Designing a Minibinder Against an Alpha/Beta Hydrolase Fold-3 Protein

The target is the alpha/beta hydrolase fold-3 domain-containing protein from Rhizoctonia solani, or possibly one domain of it.

Target sequence: MSTRTIGSGFLLDSMHGADADFCRLVSDRTGAIVIDGGYAKGPENPFPAAPKDVKDIVEYVLANTEGYFDVNRIAIGGFSAGGALAITVNSMLPKDTLKGIISIYPCCELSLKYAIEHPPVMSEGNVNSFPSKFVSLARDSYVPPGTDMKDPRLSPVNVPTALLPEHILIIACEEDALRDEAIEYGKKLKSEGVKVVVKELKKTVHYWDKWAKIGEDSPTGIAKREAYQASVDMLNLIFKSH

Starting binder, 70 residues: SEERKKQKLSAEFFDRLYERAKDKHLTGKELKEKAEELAEEMAEENPEFSEVARLIIRQFSSIVYGLKSV

In silico complex, binder last:
Amino acid sequence: MSTRTIGSGFLLDSMHGADADFCRLVSDRTGAIVIDGGYAKGPENPFPAAPKDVKDIVEYVLANTEGYFDVNRIAIGGFSAGGALAITVNSMLPKDTLKGIISIYPCCELSLKYAIEHPPVMSEGNVNSFPSKFVSLARDSYVPPGTDMKDPRLSPVNVPTALLPEHILIIACEEDALRDEAIEYGKKLKSEGVKVVVKELKKTVHYWDKWAKIGEDSPTGIAKREAYQASVDMLNLIFKSH
Amino acid sequence: SEERKKQKLSAEFFDRLYERAKDKHLTGKELKEKAEELAEEMAEENPEFSEVARLIIRQFSSIVYGLKSV
Repeated sequence: MSTRTIGSGFLLDSMHGADADFCRLVSDRTGAIVIDGGYAKGPENPFPAAPKDVKDIVEYVLANTEGYFDVNRIAIGGFSAGGALAITVNSMLPKDTLKGIISIYPCCELSLKYAIEHPPVMSEGNVNSFPSKFVSLARDSYVPPGTDMKDPRLSPVNVPTALLPEHILIIACEEDALRDEAIEYGKKLKSEGVKVVVKELKKTVHYWDKWAKIGEDSPTGIAKREAYQASVDMLNLIFKSH
Repeated sequence: SEERKKQKLSAEFFDRLYERAKDKHLTGKELKEKAEELAEEMAEENPEFSEVARLIIRQFSSIVYGLKSV
């Protein structure tokens, strides 16, 4: 008779290779089996291809055909658009399928009209490496004309709160066009009874953690360790509660 | 600093990509093709860009969903 080690699972919608620091930290400090799920579909697949792919990954883990997972201890996370998808996939799943969400600098309303119209104020020396003009091109390439802009698979703000897991971490960057909508989304969730933690990182830009070195004592390195440790702490809470 | 240099290179890439792609109503595939072409050009122009090109293309992919094919 053989026994298997069964572990918690963490699904990450990642930018392959650029997220190695985060994946390693989560694995080392939570013991979770991390699945780094980049999308298999090419860039020609607009909405709703991405949410369907994320749903398929969740269902693969739940099928648990190799027996690696405790299917009652599965959480999901992501960065930027992946942070939005980590939320919206819950509109496509039975309640309580996923036990928590780590959403890092997400977009929350996918017209991105507010973000385009309100570029961030940048501290001296910080560069907006993600110009608002390009955001409009990216939105247009993802959201075809005629898309129902209220579709809960598209925008986190349209996901019924009752379908969301109890524990959510939202990390926002102070000098990011997506900051305000992430913070306002967190306020909405709190007002509706979700145990959401919203953490705003001072003087950080969108994608700051992809430039910052995790071992440096620079402000951006400290912010990176702070954000990643908050993610670990939330995951440990979720996984020990179940 | 190295982070500021990377930020500037990323901003330059996206500004130039925007200028190539604006008003053309490109699909995600077409935009990806333009992005890859531009990244190759910028890597040839500037060795510092070649060091970060792959990271910048991954950022592009995250923005437009679905460019992470290997």

Nothing here has been tested in the laboratory: the structures and the outcomes alike are computed predictions.

The first mutant carries F to Y at position 60, in the binder's third helix. The modelled interface is unchanged by the score, so the starting design remains the incumbent. F60 packs against the target's F134; Y60 lies against F130 and Y207 instead. Tyrosine keeps the aromatic ring and adds a hydroxyl, so one set of aromatic contacts is probably exchanged for another of similar worth.

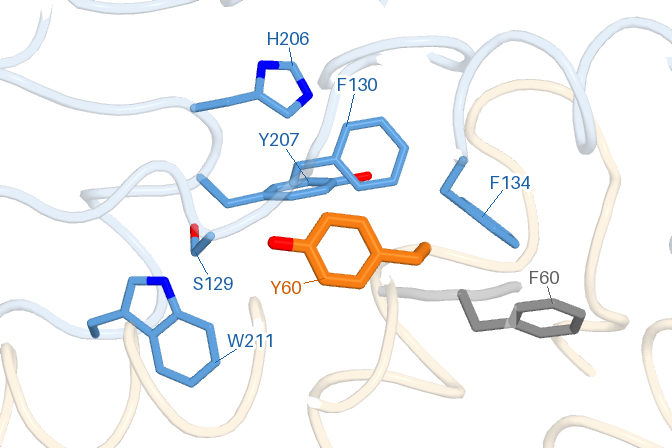
F to Y at position 60, with the old side chain gray, the new one orange and the target's residues, including F130, F134 and Y207, blue. In every panel, a dashed line is a polar contact in that particular model; the discussion ignores those that don't recur across predictions.

Next comes S to W at position 62, in the loop after the third helix. This mutant draws level with the incumbent, which stays. S62 touches the target's M15 and hydrogen-bonds to Y207, while the model does not place W62 with any confidence. The contacts therefore cannot say what the large aromatic ring does here.

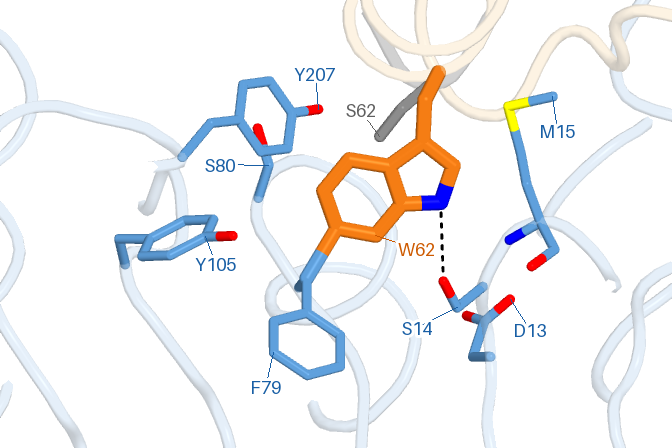
S to W at position 62, near the target's M15 and Y207.

The next mutation is L to E at position 31, in the second helix. The mutant is inferior by the score, and the incumbent stays. L31 makes only light contact with the target's F134, L137 and S141, and E31 has no reliable placement. A likely reason is that a negative charge suits this largely hydrophobic patch less well than leucine does.

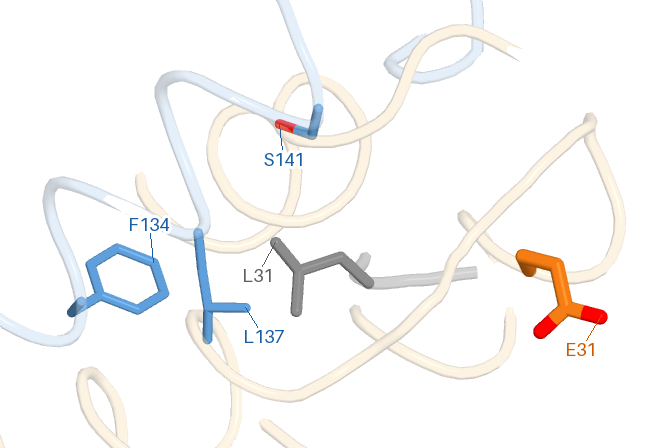
L to E at position 31, laid onto the earlier design's pose, beside the target's F134, L137 and S141.

Two mutations arrive together in the next mutant: K to W at position 8, in the first helix, and L to Y at position 31. The modelled interface deteriorates, and the incumbent is kept. K8 packs on the target's V127, and L31 lies lightly against F134, L137 and S141; neither replacement is confidently positioned. Both add aromatic bulk, but the pair cannot be separated, so neither takes the blame alone.

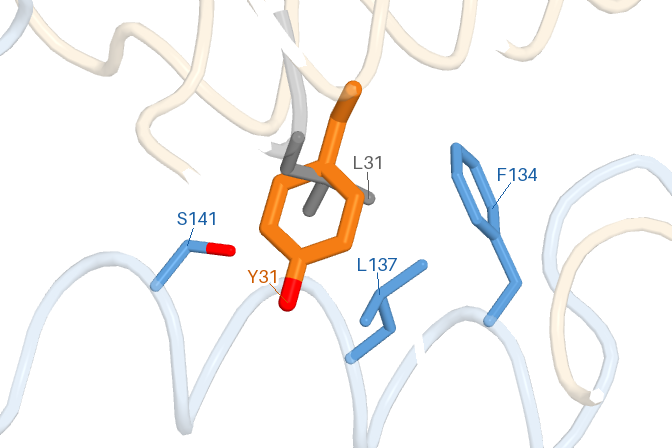
L to Y at position 31, beside the target's F134, L137 and S141.

Now R becomes Q at position 4, near the start of the first helix. The modelled interface improves, and this mutant becomes the incumbent. R4 packs on the target's G125 and its side chain hydrogen-bonds to that residue's backbone. Q4 keeps both contacts and adds a hydrogen bond to N126. Glutamine and asparagine both carry amide side chains, which pair readily, and this may explain the gain.

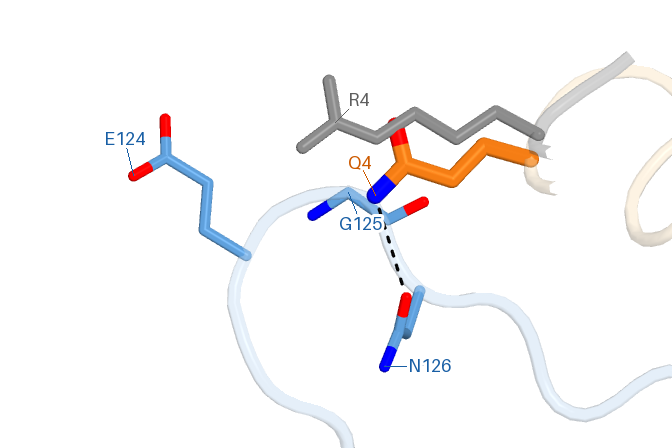
R to Q at position 4, with the target's E124, G125 and N126.

On this new incumbent, V changes to F at position 64, in the loop before the binder's strand. Predicted binding is neither stronger nor weaker, and the incumbent stays. V64 packs on the target's A138; F64 reaches F134 and S141 as well. The larger hydrophobic side chain finds more to touch, yet the score does not reward it, and the contacts do not show why.

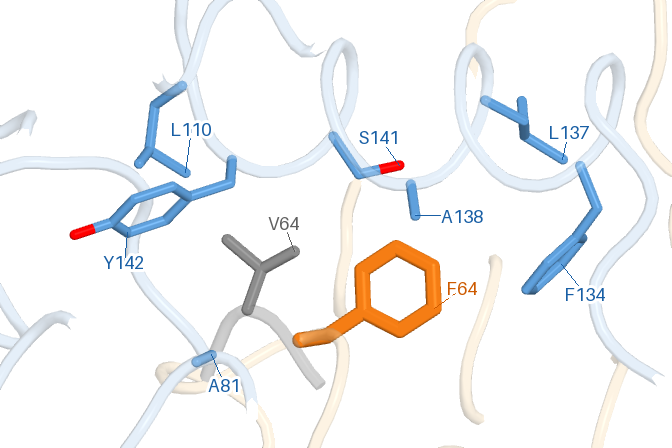
V to F at position 64, among the target's F134, A138 and S141.

The next mutant combines L to S at position 55, in the third helix, with Y to N at position 65, in the strand. It ties with the incumbent, which remains in place. L55 packs on the target's W211, whereas S55 hydrogen-bonds to it. Y65 packs on Y142, whereas N65 only grazes M15, K41, G42 and P43. The pose also shifts, and Q7 gains contacts with N126, S129 and W211, which perhaps offset what the two smaller side chains give up.

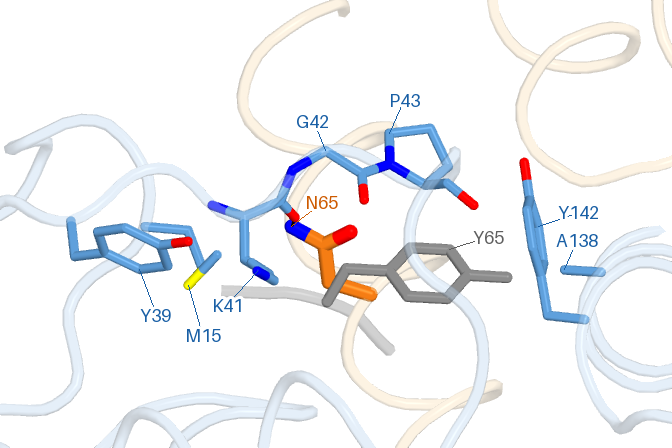
Y to N at position 65, with the target's M15, K41, G42, P43 and Y142.

F to Y at position 60 returns, this time on the incumbent with Q4. Again the score hardly moves, and the incumbent stays. Here both F60 and Y60 pack on the target's F134, and K68 of the binder gains a contact with G38. The shared aromatic ring is the simplest explanation for the tie.

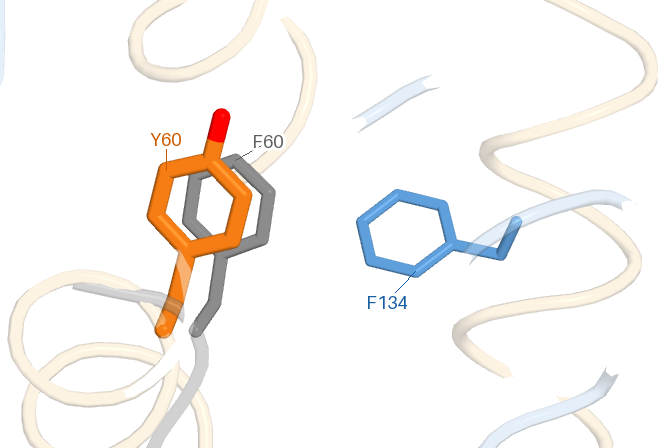
F to Y at position 60 in the design that carries Q4, against the target's F134.

The next pair is L to R at position 17, in the first helix, and S to N at position 69, near the end of the chain. This mutant is far inferior by the score, and the incumbent stays. L17 packs on the target's F134, and S69 lightly touches H16, G37 and G38; the model places neither new side chain confidently. Putting a positive charge where leucine met phenylalanine is a plausible cause, but S to N at position 69 was never tried alone.

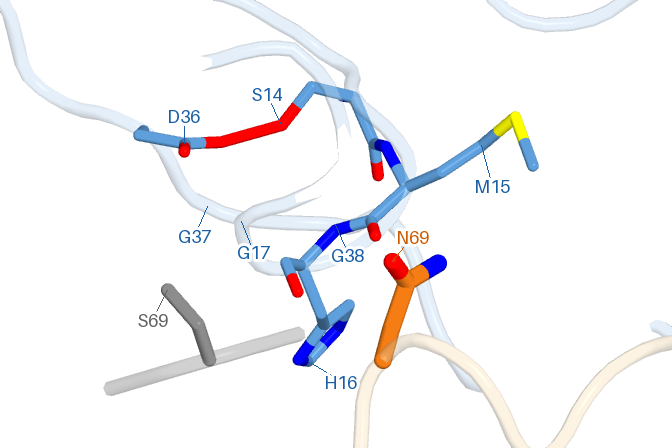
S to N at position 69, laid onto the earlier design's pose, near the target's H16, G37 and G38.

Another mutant joins F to Y at position 14, in the first helix, to L to I at position 67, in the strand. Its modelled interface is on a par with the incumbent's, so nothing is carried forward. Y14 keeps all of F14's contacts with the target's F130, P131 and F134. L67 and I67 both make only slight contacts, with different neighbors. Both mutations are conservative in size and character, which fits the tie.

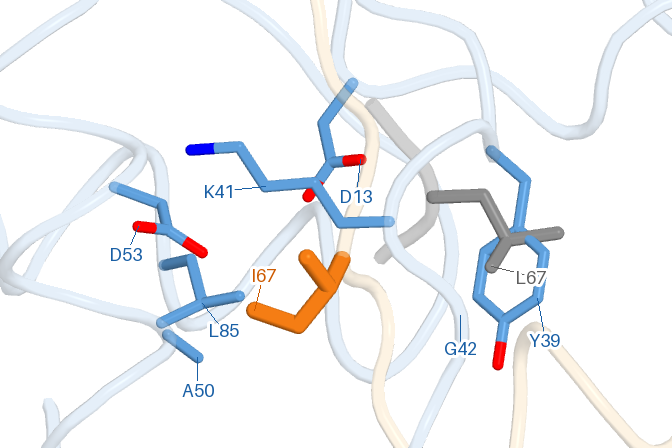
L to I at position 67, around the target's D13, G42, A50 and L85.

The following mutant has S to N at position 61, just after the third helix, and G to L at position 66, in the strand. It is superior by the score and becomes the incumbent. S61 has no steady contact with the target, while N61 packs on Y39. G66 merely brushes D13, A40 and K41, whereas L66 packs on V34, A75 and L235, and its backbone hydrogen-bonds to that of A75. The pose shifts, costing S62 its hydrogen bond to Y207. Glycine has no side chain to offer a hydrophobic site and leucine does, but the two mutations came together, so the credit is shared.

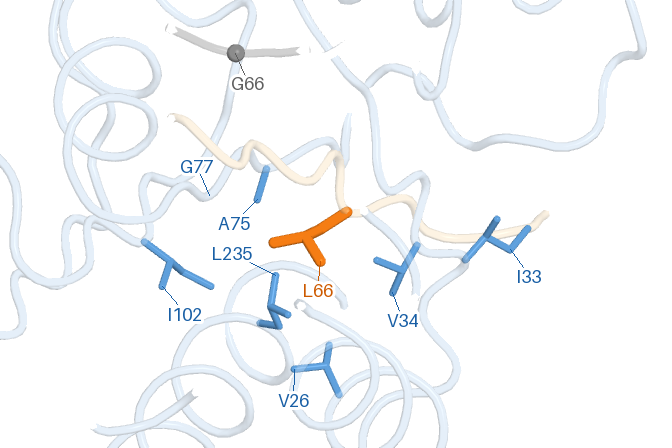
G to L at position 66, with the old binder laid onto the new pose, beside the target's V34, A75 and L235.

Next, Q is changed to Y at position 7, in the first helix. Predicted binding holds steady, and the incumbent stays. Q7 packs on the target's S129, V205 and W211, and its side chain hydrogen-bonds to the backbone of V127. Y7 loses that bond but keeps the packing and adds N126. Aromatic contact may roughly repay the lost polar one.

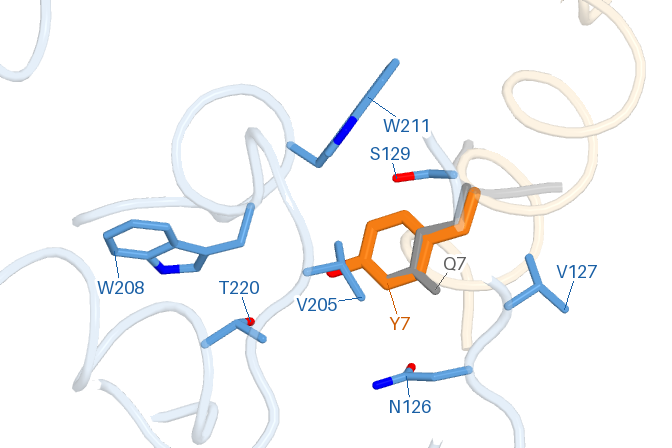
Q to Y at position 7, among the target's N126, V127, S129, V205 and W211.

At position 58, in the third helix, R gives way to D. The mutant matches the incumbent, which is retained. R58 makes slight contact with the target's M15, and D58 packs on A18. Elsewhere the binder's D15 gains a salt bridge with K133, while I63 loses a backbone hydrogen bond with G37. Even a reversed charge seems to matter little where the side chain has so few contacts.

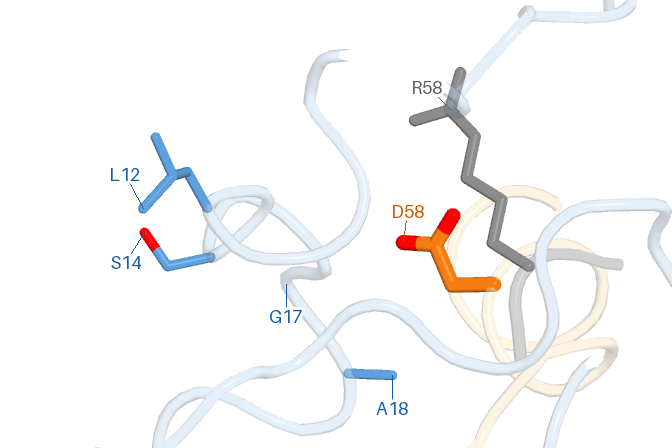
R to D at position 58, near the target's S14, G17 and A18.

Position 7 is changed once more, now from Q to H. The score barely distinguishes this mutant from the incumbent, which stays. H7 still packs on the target's S129, V205 and W211 but loses the side-chain hydrogen bond to the backbone of V127. Q4 also loses its bond to N126, and E51 gains packing on W211. The preserved packing may be what keeps the two designs level.

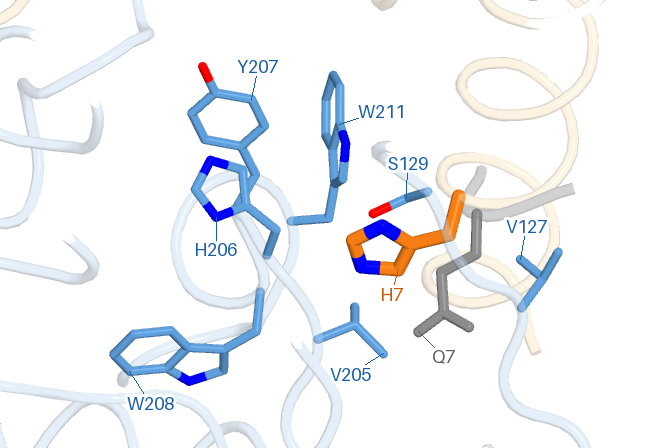
Q to H at position 7, with the target's V127, S129, V205 and W211.

Then E becomes R at position 3, at the start of the first helix. Predicted binding is weaker, and the incumbent stays. E3 packs on the target's W211 and A212 and hydrogen-bonds to T220, but its charge sits close to the like charge of E216. R3 turns that clash into a salt bridge and keeps the bond to T220, yet loses A212. Q4 and Q7 lose hydrogen bonds too, though Q to H at position 7 costs the same two bonds without harm. The contacts leave this result unexplained.

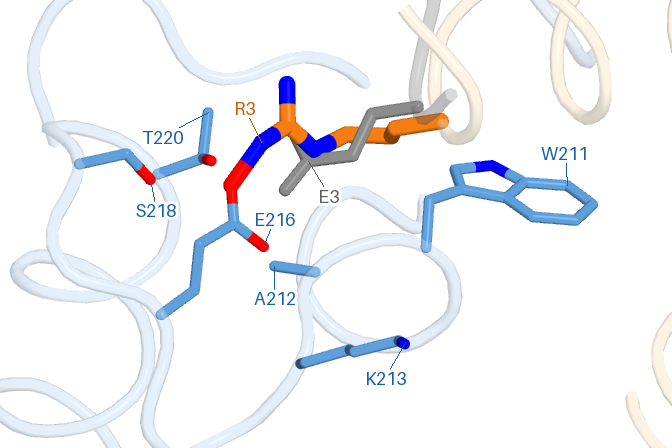
E to R at position 3, around the target's W211, A212, E216 and T220.

L to F at position 67, in the strand, makes the next mutant. The modelled interface improves, and this design becomes the incumbent. L67 packs on the target's I35, V61, F69 and I74. With the mutation the pose shifts, and F67 packs on F22, V26, V34, A75, I76, I102 and L235, taking over the backbone pairing with A75 that L66 had. A large aromatic side chain probably suits this broad hydrophobic pocket.

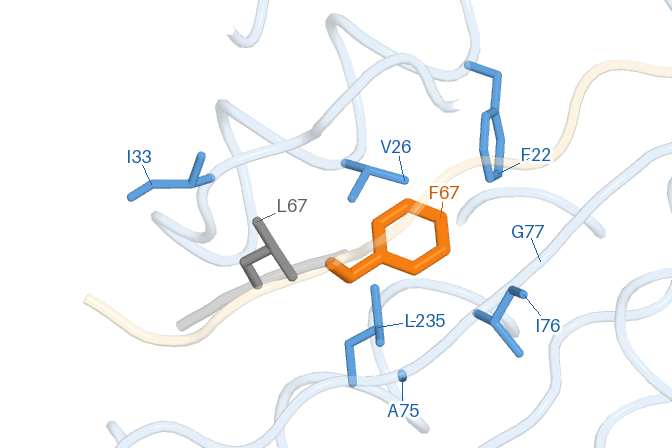
L to F at position 67, in the pocket formed by the target's F22, V26, A75, I76 and L235.

That mutant is the best design overall, and it is computed to be far superior to the starting one. It carries Q4, N61, L66 and F67.

Final binder: SEEQKKQKLSAEFFDRLYERAKDKHLTGKELKEKAEELAEEMAEENPEFSEVARLIIRQFNSIVYLFKSV

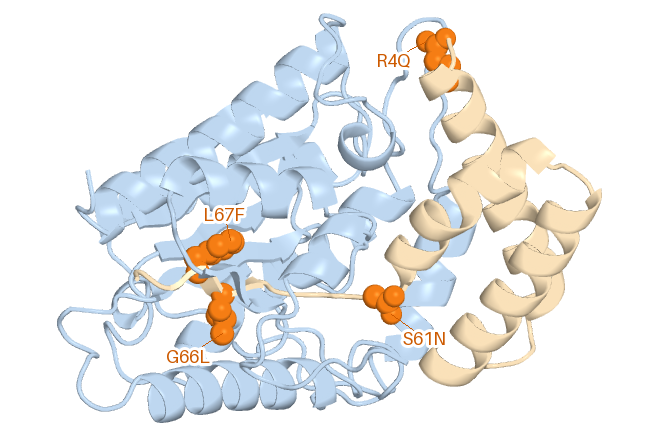
The whole final complex, with the target pale blue, the binder pale orange and the side chains that differ from the start shown as orange spheres.

What does this target want from a binder? The predictions favor a strand that pairs with the target's own strands and offers large hydrophobic side chains. In the final model F67 fills the pocket around V34, A75 and L235, while L66 packs on I57, V58, V61, I74 and I76. Phenylalanine at position 67 has the clearest support, since it was tried alone in this pose; leucine at position 66 shares its credit with N61.

On the first helix, glutamine suits position 4, where it can meet G125 and N126. An aromatic at position 14 serves the patch of F130, P131 and F134, and tyrosine does as well there as phenylalanine, at least alongside L to I at position 67. Position 60 likewise accepts either aromatic. Position 7 tolerates glutamine, tyrosine or histidine, provided that packing near S129, V205 and W211 survives.

The predictions advise against a negative charge at position 31, where leucine faces F134 and L137. Arginine at position 17 is also best avoided, though that warning comes from a paired trial. Glutamate at position 3 is worth keeping, even though its like charge near E216 suggests otherwise. More contacts, or a better-looking charge pair, do not guarantee a better prediction.